# A nanobody at an aromatic patch of a Clostridium autolysin

How does a binder cover greasy aromatic rings when charged groups sit right beside them? The rings offer nonpolar surface to bury, while nearby carboxylates are costly to take out of water. This site on a Clostridium autolysin mixes both, and our binder is a nanobody.

Target sequence: MMKMKKIALGLVTLSMVSILAPATQVYAYYETKKIVIHPVNLLGEQIHGNIEIDAKVVKSSNSDDGYYSFDDPEIQGYRGTKNRIEKISDFKQSNVIVLTEKYECINGTSDVDKKWAYENGNWYYRNINGVYSHGWDKINNTWYFFDAWTSAMKTGWIPWDNKWYYMQADGSMATNAYIGGYYVGSDGAMIS

Starting nanobody: QVQLVESGGGLVQAEGSLRLSCLVSGDSSAVMSIGWYRQAPGKQREFVARIDADGSITYADSVRGRFTISKDNSKKTLYLQMGSLQPEDTAVYYCRLDLMGAYWGQGTQVTVSS

Co-folded model of the target and the binder:
């Protein structure tokens, strides 16, 4: 008994595997297509040259809907995604199909590897996998404060635990100083 | 001014799951902690879970292993994924944010039927 298979189709080709007497027949329509992988880390920085791979295109014969199916190519020191599905309608048709694929750096999960970064007009302290400092962080023996949501380094007066602290223009916490007529002590807290 | 809006409550059968959301609006850059509390009929409001400013997470013993707190910073939204729900989890669930003082949402009802 033939299996009626209306997959959707997205496919190609005519790699139809059987020629049948006129019984009910189910087809999967798909093709293989070369695509180019633009591999980036979780911050969007390229980690390796672009890589051409074969991807399966699964496509309905009755619509423009479909998807690419592939594994991210292996890159030493990084973890990509297996069984990736990318919807075709998310790309403009062009002569070159390029997909940007995010890889996690296998060893980049700790605070030890954080560095200062200037992004979109703000300073951040974060590692290669995009783990950002937030709240208070002591960096090279100096206190800084990062926005609870955006992780942007804050400057100016910060309220914390019913006290006020002043973050200087370079982000460092002021101590033992007058700021606009207010005094902050050795722990940075404003003394009224 | 900070505003907290909870959603995602409803009726669910025992052993079921729900995800609660809390949308945070207003100036909240210096949040000391954000979390969930609940109040069952006739009982005092009790702690459920929180995320502190350093990212550390604390759960009440009664929900540890069954509930997961998380937040999506880009959406300024706090979540509570509740699994293995039991009738004693029935309560109004409140989002709480600690800044210079406490801020509370209006709550969302969770009802777990047997």
């Amino acid at each position: 008994m033939m299996k009626m298979k209306k997959i959707a189709l997205g496919l190609v080709t005519l790699s139809m595997v059987s020629i049948l007497a006129p019984a009910t027949q189910v087809y999967a329509y798909y093709e293989t297509k070369k695509i180019v992988i633009h591999p980036v880390n979780l911050l969007g920085e390229q980690i390796h040259g672009n890589i051409e791979i074969d991807a399966k295109v699964v496509k309905s014969s009755n619509s423009d809907d479909g998807y690419y199916s592939f594994d991210d190519p292996e890159i030493q020191g990084y973890r990509g995604t297996k069984n990736r599905i990318e919807k075709i309608s998310d790309f403009k048709q062009s002569n070159v199909i390029v997909l940007t694929e995010k890889y996690e750096c296998i060893n980049g999960t700790s605070d030890v590897d954080k560095k200062w970064a200037y992004e979109n007009g703000n300073w951040y302290y974060r590692n290669i996998n995009g783990v950002y400092s937030h709240g208070w962080d002591k960096i090279n023996n100096t206190w800084y404060f990062f926005d609870a949501w955006t992780s942007a380094m804050k400057t100016g007066w910060i309220p914390w635990d019913n006290k006020w602290y002043y973050m200087q223009a370079d982000g460092s916490m002021a101590t033992n100083a007058y700021i606009g007529g207010y005094y902050v002590g050795s722990d940075g807290a404003m003394i009224s | 001014q900070v505003q907290l809006v909870e959603s995602g409550g409803g009726l669910v059968q025992a052993e079921g799951s729900l995800r609660l959301s809390c949308l945070v609006s207003g100036d909240s850059s210096a949040v000391m902690s954000i979390g969930w509390y609940r109040q069952a009929p006739g009982k005092q409001r009790e702690f459920v879970a929180r995320i502190d400013a350093d990212g550390s997470i604390t759960y009440a013993d009664s929900v540890r292993g069954r509930f997961t707190i998380s937040k999506d910073n880009s959406k300024k939204t706090l979540y509570l994924q509740m699994g293995s729900l039991q009738p004693e989890d029935t309560a109004v669930y409140y989002c709480r944010l600690d800044l210079m003082g406490a801020y509370w949402g209006q709550g969302t009802q969770v009802t777990v039927s047997s």

Numbering runs sequentially along each chain, with no antibody scheme. All structures and binding effects here are computed, not measured.

The target presents F145, I158, P159 and W160 on strands, and D147, A148, W149, K154, D161 and N162 on loops. The nanobody's CDR1 lies across this patch, with help from CDR2 and CDR3, while its framework residues V24, K71, N73 and K76 gather around the target's W149. Every mutation is in the nanobody, and each round is compared with the current lead.

## CDR1 and its neighboring loops

Q: What does A30F+V31M, in CDR1, do to the starting design?

A: Predicted binding is stronger, and this becomes the current lead. A30 touched the target's F145 and P159; F30 also reaches I158 and K154. M31 keeps valine's contact with the target's A148 and adds W149. The nanobody's S29 gains a hydrogen bond to D147, while S28 loses its backbone bond to W149. Larger nonpolar side chains plausibly bury more surface, though the two share the credit.

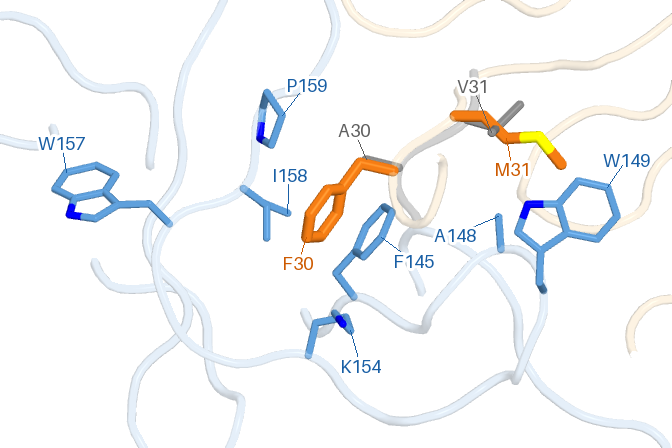
A30F+V31M near the target's F145, W149, I158 and P159, with old side chains gray, new ones orange and target residues blue. Here and below, any dashes link polar atoms that lie close in one sampled model; the text follows the consensus of the predictions, so the two can differ.

Q: How about S28A+I34E, also in CDR1?

A: The predicted loss is large. S28 hydrogen-bonded to the target's W149 and I34 packed against it, but the variant has no reliable placement. A carboxylate against that ring may be costly, although this round cannot separate the mutations.

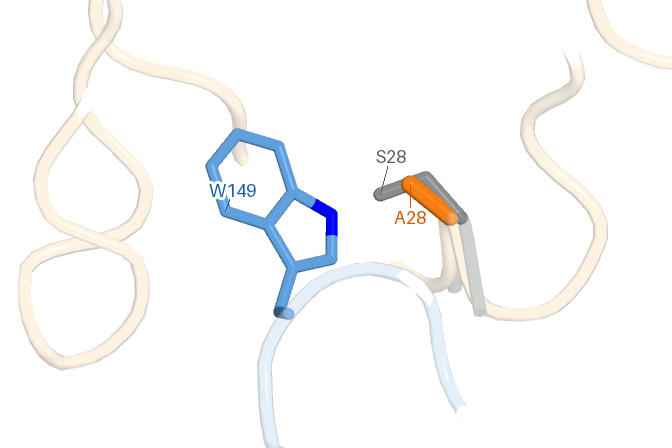
S28A beside the target's W149, overlaid on the lead's pose.

Q: What if M32E+M100Q replaces methionines in CDR1 and CDR3?

A: The modelled interface deteriorates sharply. M32 lay against the target's W160 and D161, and M100 against P159. With both made polar, no convincing complex emerges, and either could be responsible.

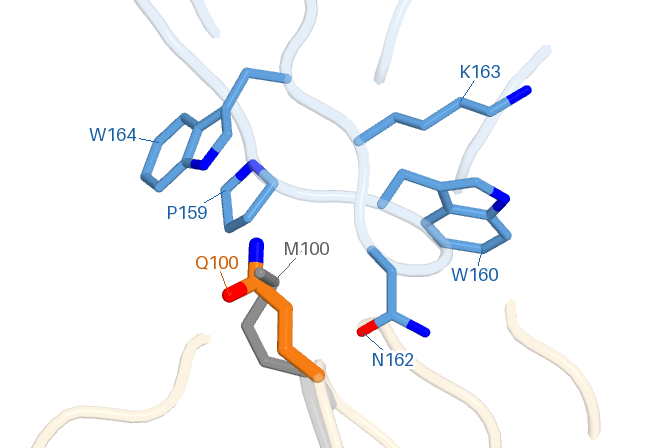
M100Q near the target's P159, W160 and N162, overlaid on the lead's pose.

Q: And S28T+S29E+A53K, spanning CDR1 and CDR2?

A: Predicted binding is much weaker. S28 bonded to the target's W149, S29 to D147 and the A148 backbone, and A53 rested on W160. The new pose is uncertain, but E29 could repel D147, and lysine may be too long for alanine's place.

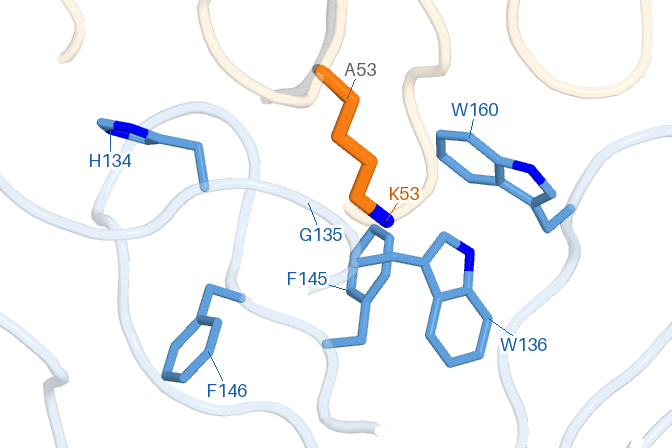
A53K near the target's H134, F145 and W160, overlaid on the lead's pose.

Q: What happens with S28A+M32E+D54N, in the same two loops?

A: The modelled interface improves, and all three are carried forward. A28 gives up the hydrogen bond to the target's W149 and only grazes it and A148. E32 still packs on W160 and adds a hydrogen bond to the D161 backbone, despite the like charges. N54, like D54, just brushes H134. The new bond may help, but no mutation is isolated. Since S28A and M32E are tolerated here, suspicion for the earlier losses shifts toward I34E and M100Q.

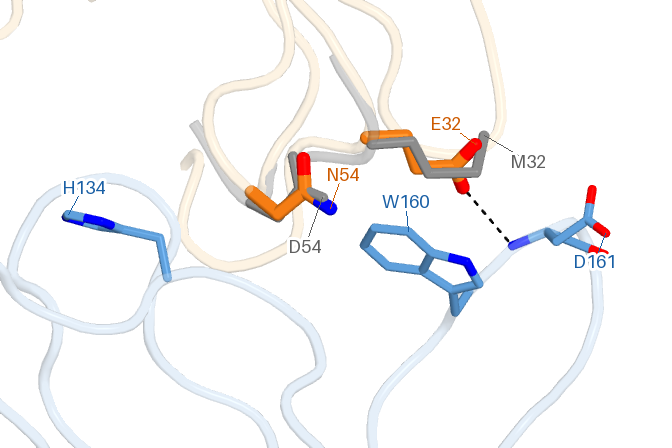
M32E+D54N with the target's H134, W160 and D161.

## Around the target's P159 to N162 segment

Q: Does D98K, in CDR3, make a difference?

A: It brings a predicted gain and joins the current lead. D98 had no lasting contact, and K98 only skims the target's D161. Replacing a negative charge with a positive one near that aspartate may help at a distance.

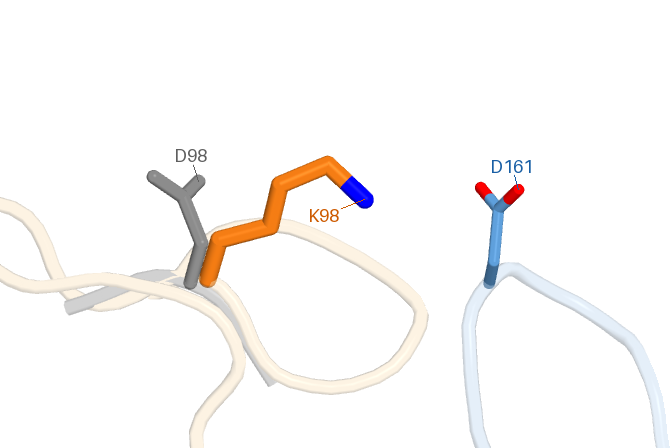
D98K and the target's D161.

Q: Can isoleucine stand in for methionine, as M100I?

A: The swap is computed to be unfavorable. In the current lead, M100 spans the target's P159, W160 and N162; I100 touches only P159. Both are hydrophobic, so the difference probably lies in methionine's longer, more flexible chain.

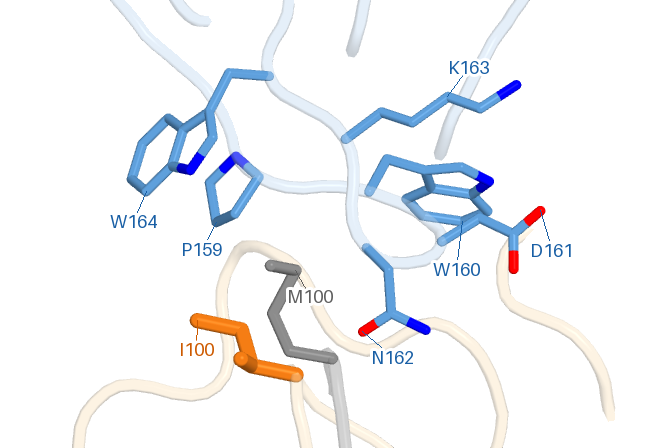
M100I near the target's P159, W160 and N162.

Q: Back in CDR1, what comes of E32Y?

A: Predicted binding falls steeply. E32 packed on the target's W160 and bonded to the D161 backbone, whereas the tyrosine variant finds no dependable pose. The ring may be too bulky here.

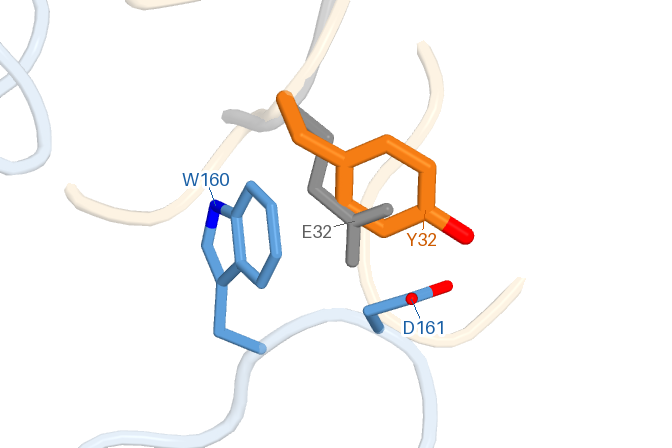
E32Y with the target's W160 and D161.

Q: How does K98E+M100I fare in CDR3?

A: This is a large predicted loss. I100 again keeps only the target's P159, and E98 loses lysine's light touch on D161. At W149, the nanobody's A28 gains packing and a backbone hydrogen bond, while N73 loses a hydrogen bond. The drop exceeds that of M100I alone, consistent with negative charge at 98 being unwelcome.

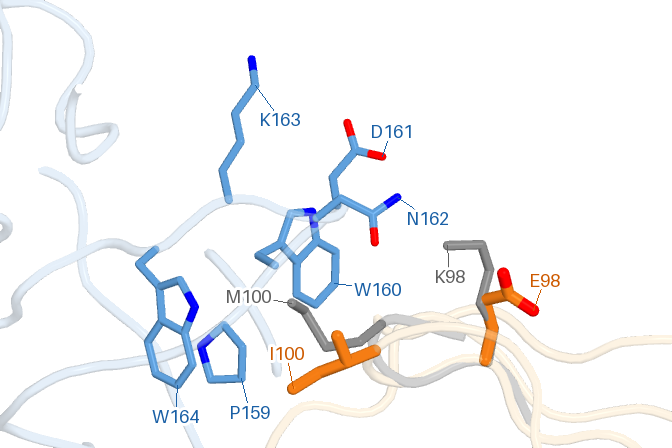
K98E+M100I near the target's P159, W160, D161 and N162.

## Across the CDR1 face and its edges

Q: What follows from A28L+S29G+F30H?

A: The modelled interface deteriorates badly. A28 made only glancing contact, but S29 bonded to the target's D147 and A148, and F30 covered F145, K154, I158 and P159. No trustworthy pose remains. Glycine lacks the hydroxyl and histidine is more polar than phenylalanine, so either could contribute.

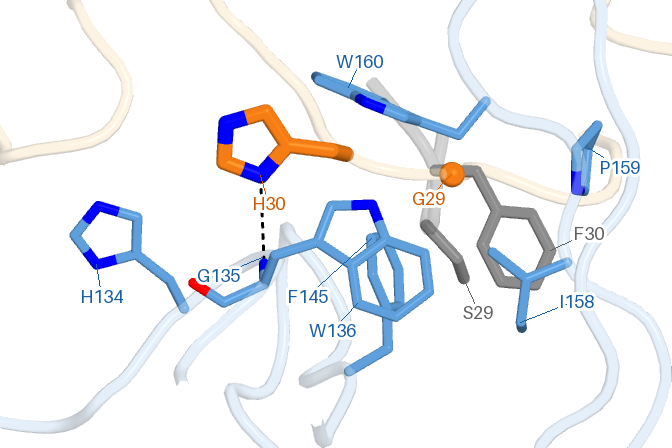
S29G+F30H near the target's F145, I158 and P159.

Q: What about E32Q, which removes the charge and keeps the shape?

A: Predicted binding is weaker. Q32 retains the packing on the target's W160 and the D161 backbone bond, and packs on D161 without the like-charge pairing. The contacts do not explain the loss.

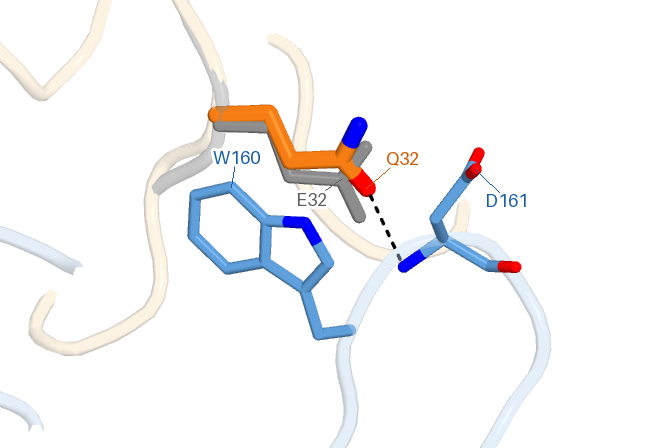
E32Q with the target's W160 and D161.

Q: Where does S29G+M31D+K98L take us?

A: To a large predicted loss. The mutations remove serine's hydroxyl bond to the target's D147, methionine's cover over A148 and W149, and the positive charge near D161. The variant cannot be placed with confidence, so the cost cannot be divided among them.

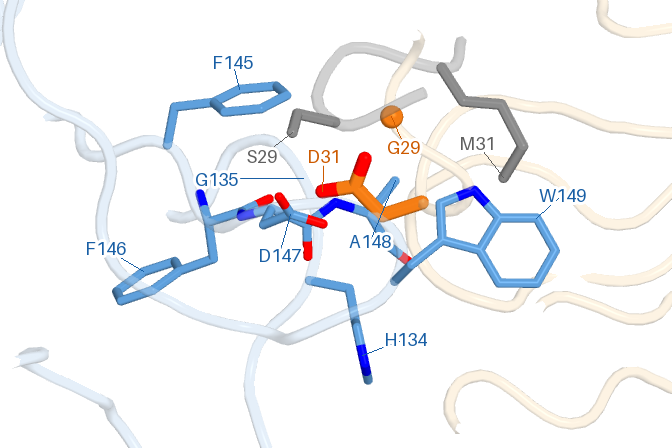
S29G+M31D near the target's D147, A148 and W149, overlaid on the lead's pose.

Q: What is the effect of S29A+F30W+M100Q?

A: It is computed to be strongly unfavorable. A29 keeps the backbone bond to the target's A148 but merely packs on D147. W30, though larger than phenylalanine, holds F145 and P159 while losing K154 and I158. Q100 retains P159 but loses W160 and N162. Each loss may contribute.

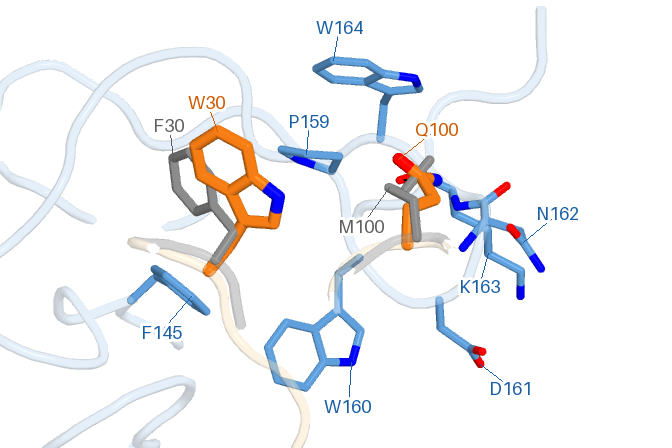
F30W+M100Q near the target's F145, P159, W160 and N162.

Q: What if E32K reverses the charge beside the target's D161?

A: Predicted binding is far weaker. K32 stays on the target's W160 and forms a salt bridge with D161, but the backbone bond disappears, as does the nanobody's A53 contact with W160. The salt bridge apparently cannot make up for the altered fit.

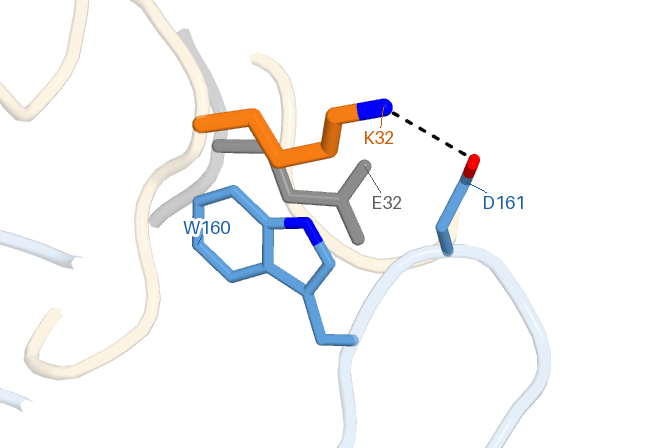
E32K with the target's W160 and D161.

Q: How does F30M+A53V+K98R, touching every CDR, compare?

A: The modelled interface deteriorates. M30 keeps the target's F145, I158 and P159 but loses K154. V53 adds H134, G135 and A148 to its W160 contact, and R98 skims D161 as lysine did. The nanobody's A28 gains a backbone bond to W149, while S29's bond to D147 becomes simple packing. The added contacts seem not to offset those lost.

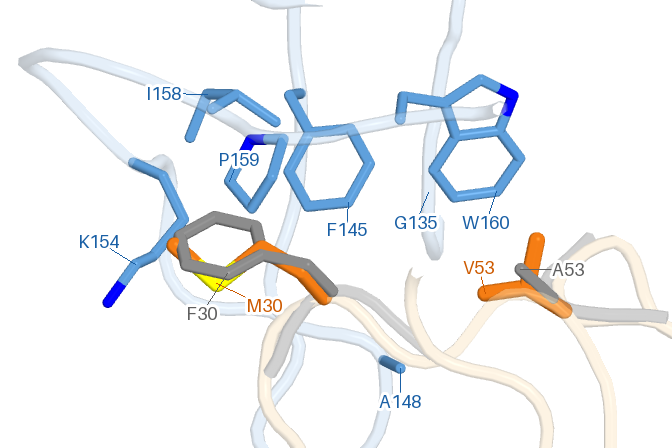
F30M+A53V near the target's F145, A148, I158, P159 and W160.

Q: And A28N+S29Y in CDR1?

A: The predicted loss is large. A28 grazed the target's A148 and W149, and S29 bonded to D147 and A148; the variant has no credible pose. Tyrosine may not fit where the backbones approach so closely, though N28 could also matter.

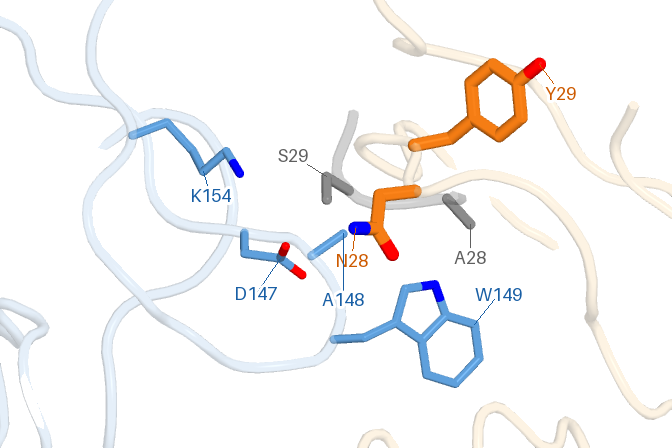
A28N+S29Y near the target's D147, A148 and W149, overlaid on the lead's pose.

## What the target wants

The best design is the lead from round 6, carrying S28A+A30F+V31M+M32E+D54N+D98K. Its predicted binding is far stronger than the start's, with moderate confidence in the modelled interface.

Final nanobody: QVQLVESGGGLVQAEGSLRLSCLVSGDASFMESIGWYRQAPGKQREFVARIDANGSITYADSVRGRFTISKDNSKKTLYLQMGSLQPEDTAVYYCRLKLMGAYWGQGTQVTVSS

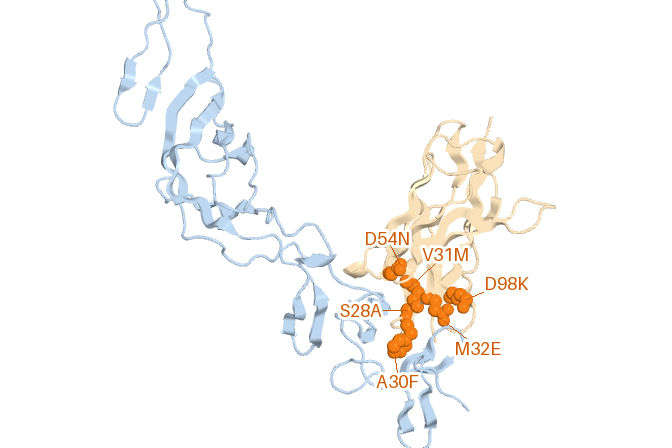
The final complex, with the target pale blue, the nanobody pale orange and side chains that differ from the start as orange spheres.

The predictions favor nonpolar cover from CDR1: F30 over the target's F145, I158 and P159, and M31 and I34 against W149, which the framework also surrounds. They favor small residues nearby, with S29 bonding to the target's D147 and A148, and A53 resting on W160. These preferences are tentative, because those positions changed only in combinations.

Single mutations give firmer guidance. The predictions favor glutamate at 32 over glutamine, lysine or tyrosine, despite the target's neighboring D161. They prefer lysine to aspartate at 98, and methionine to isoleucine at 100, where it reaches the target's P159, W160 and N162.

They argue against negative charge at 98 and, less certainly, against acidic residues facing the target's W149, replacing S29, or making position 100 polar.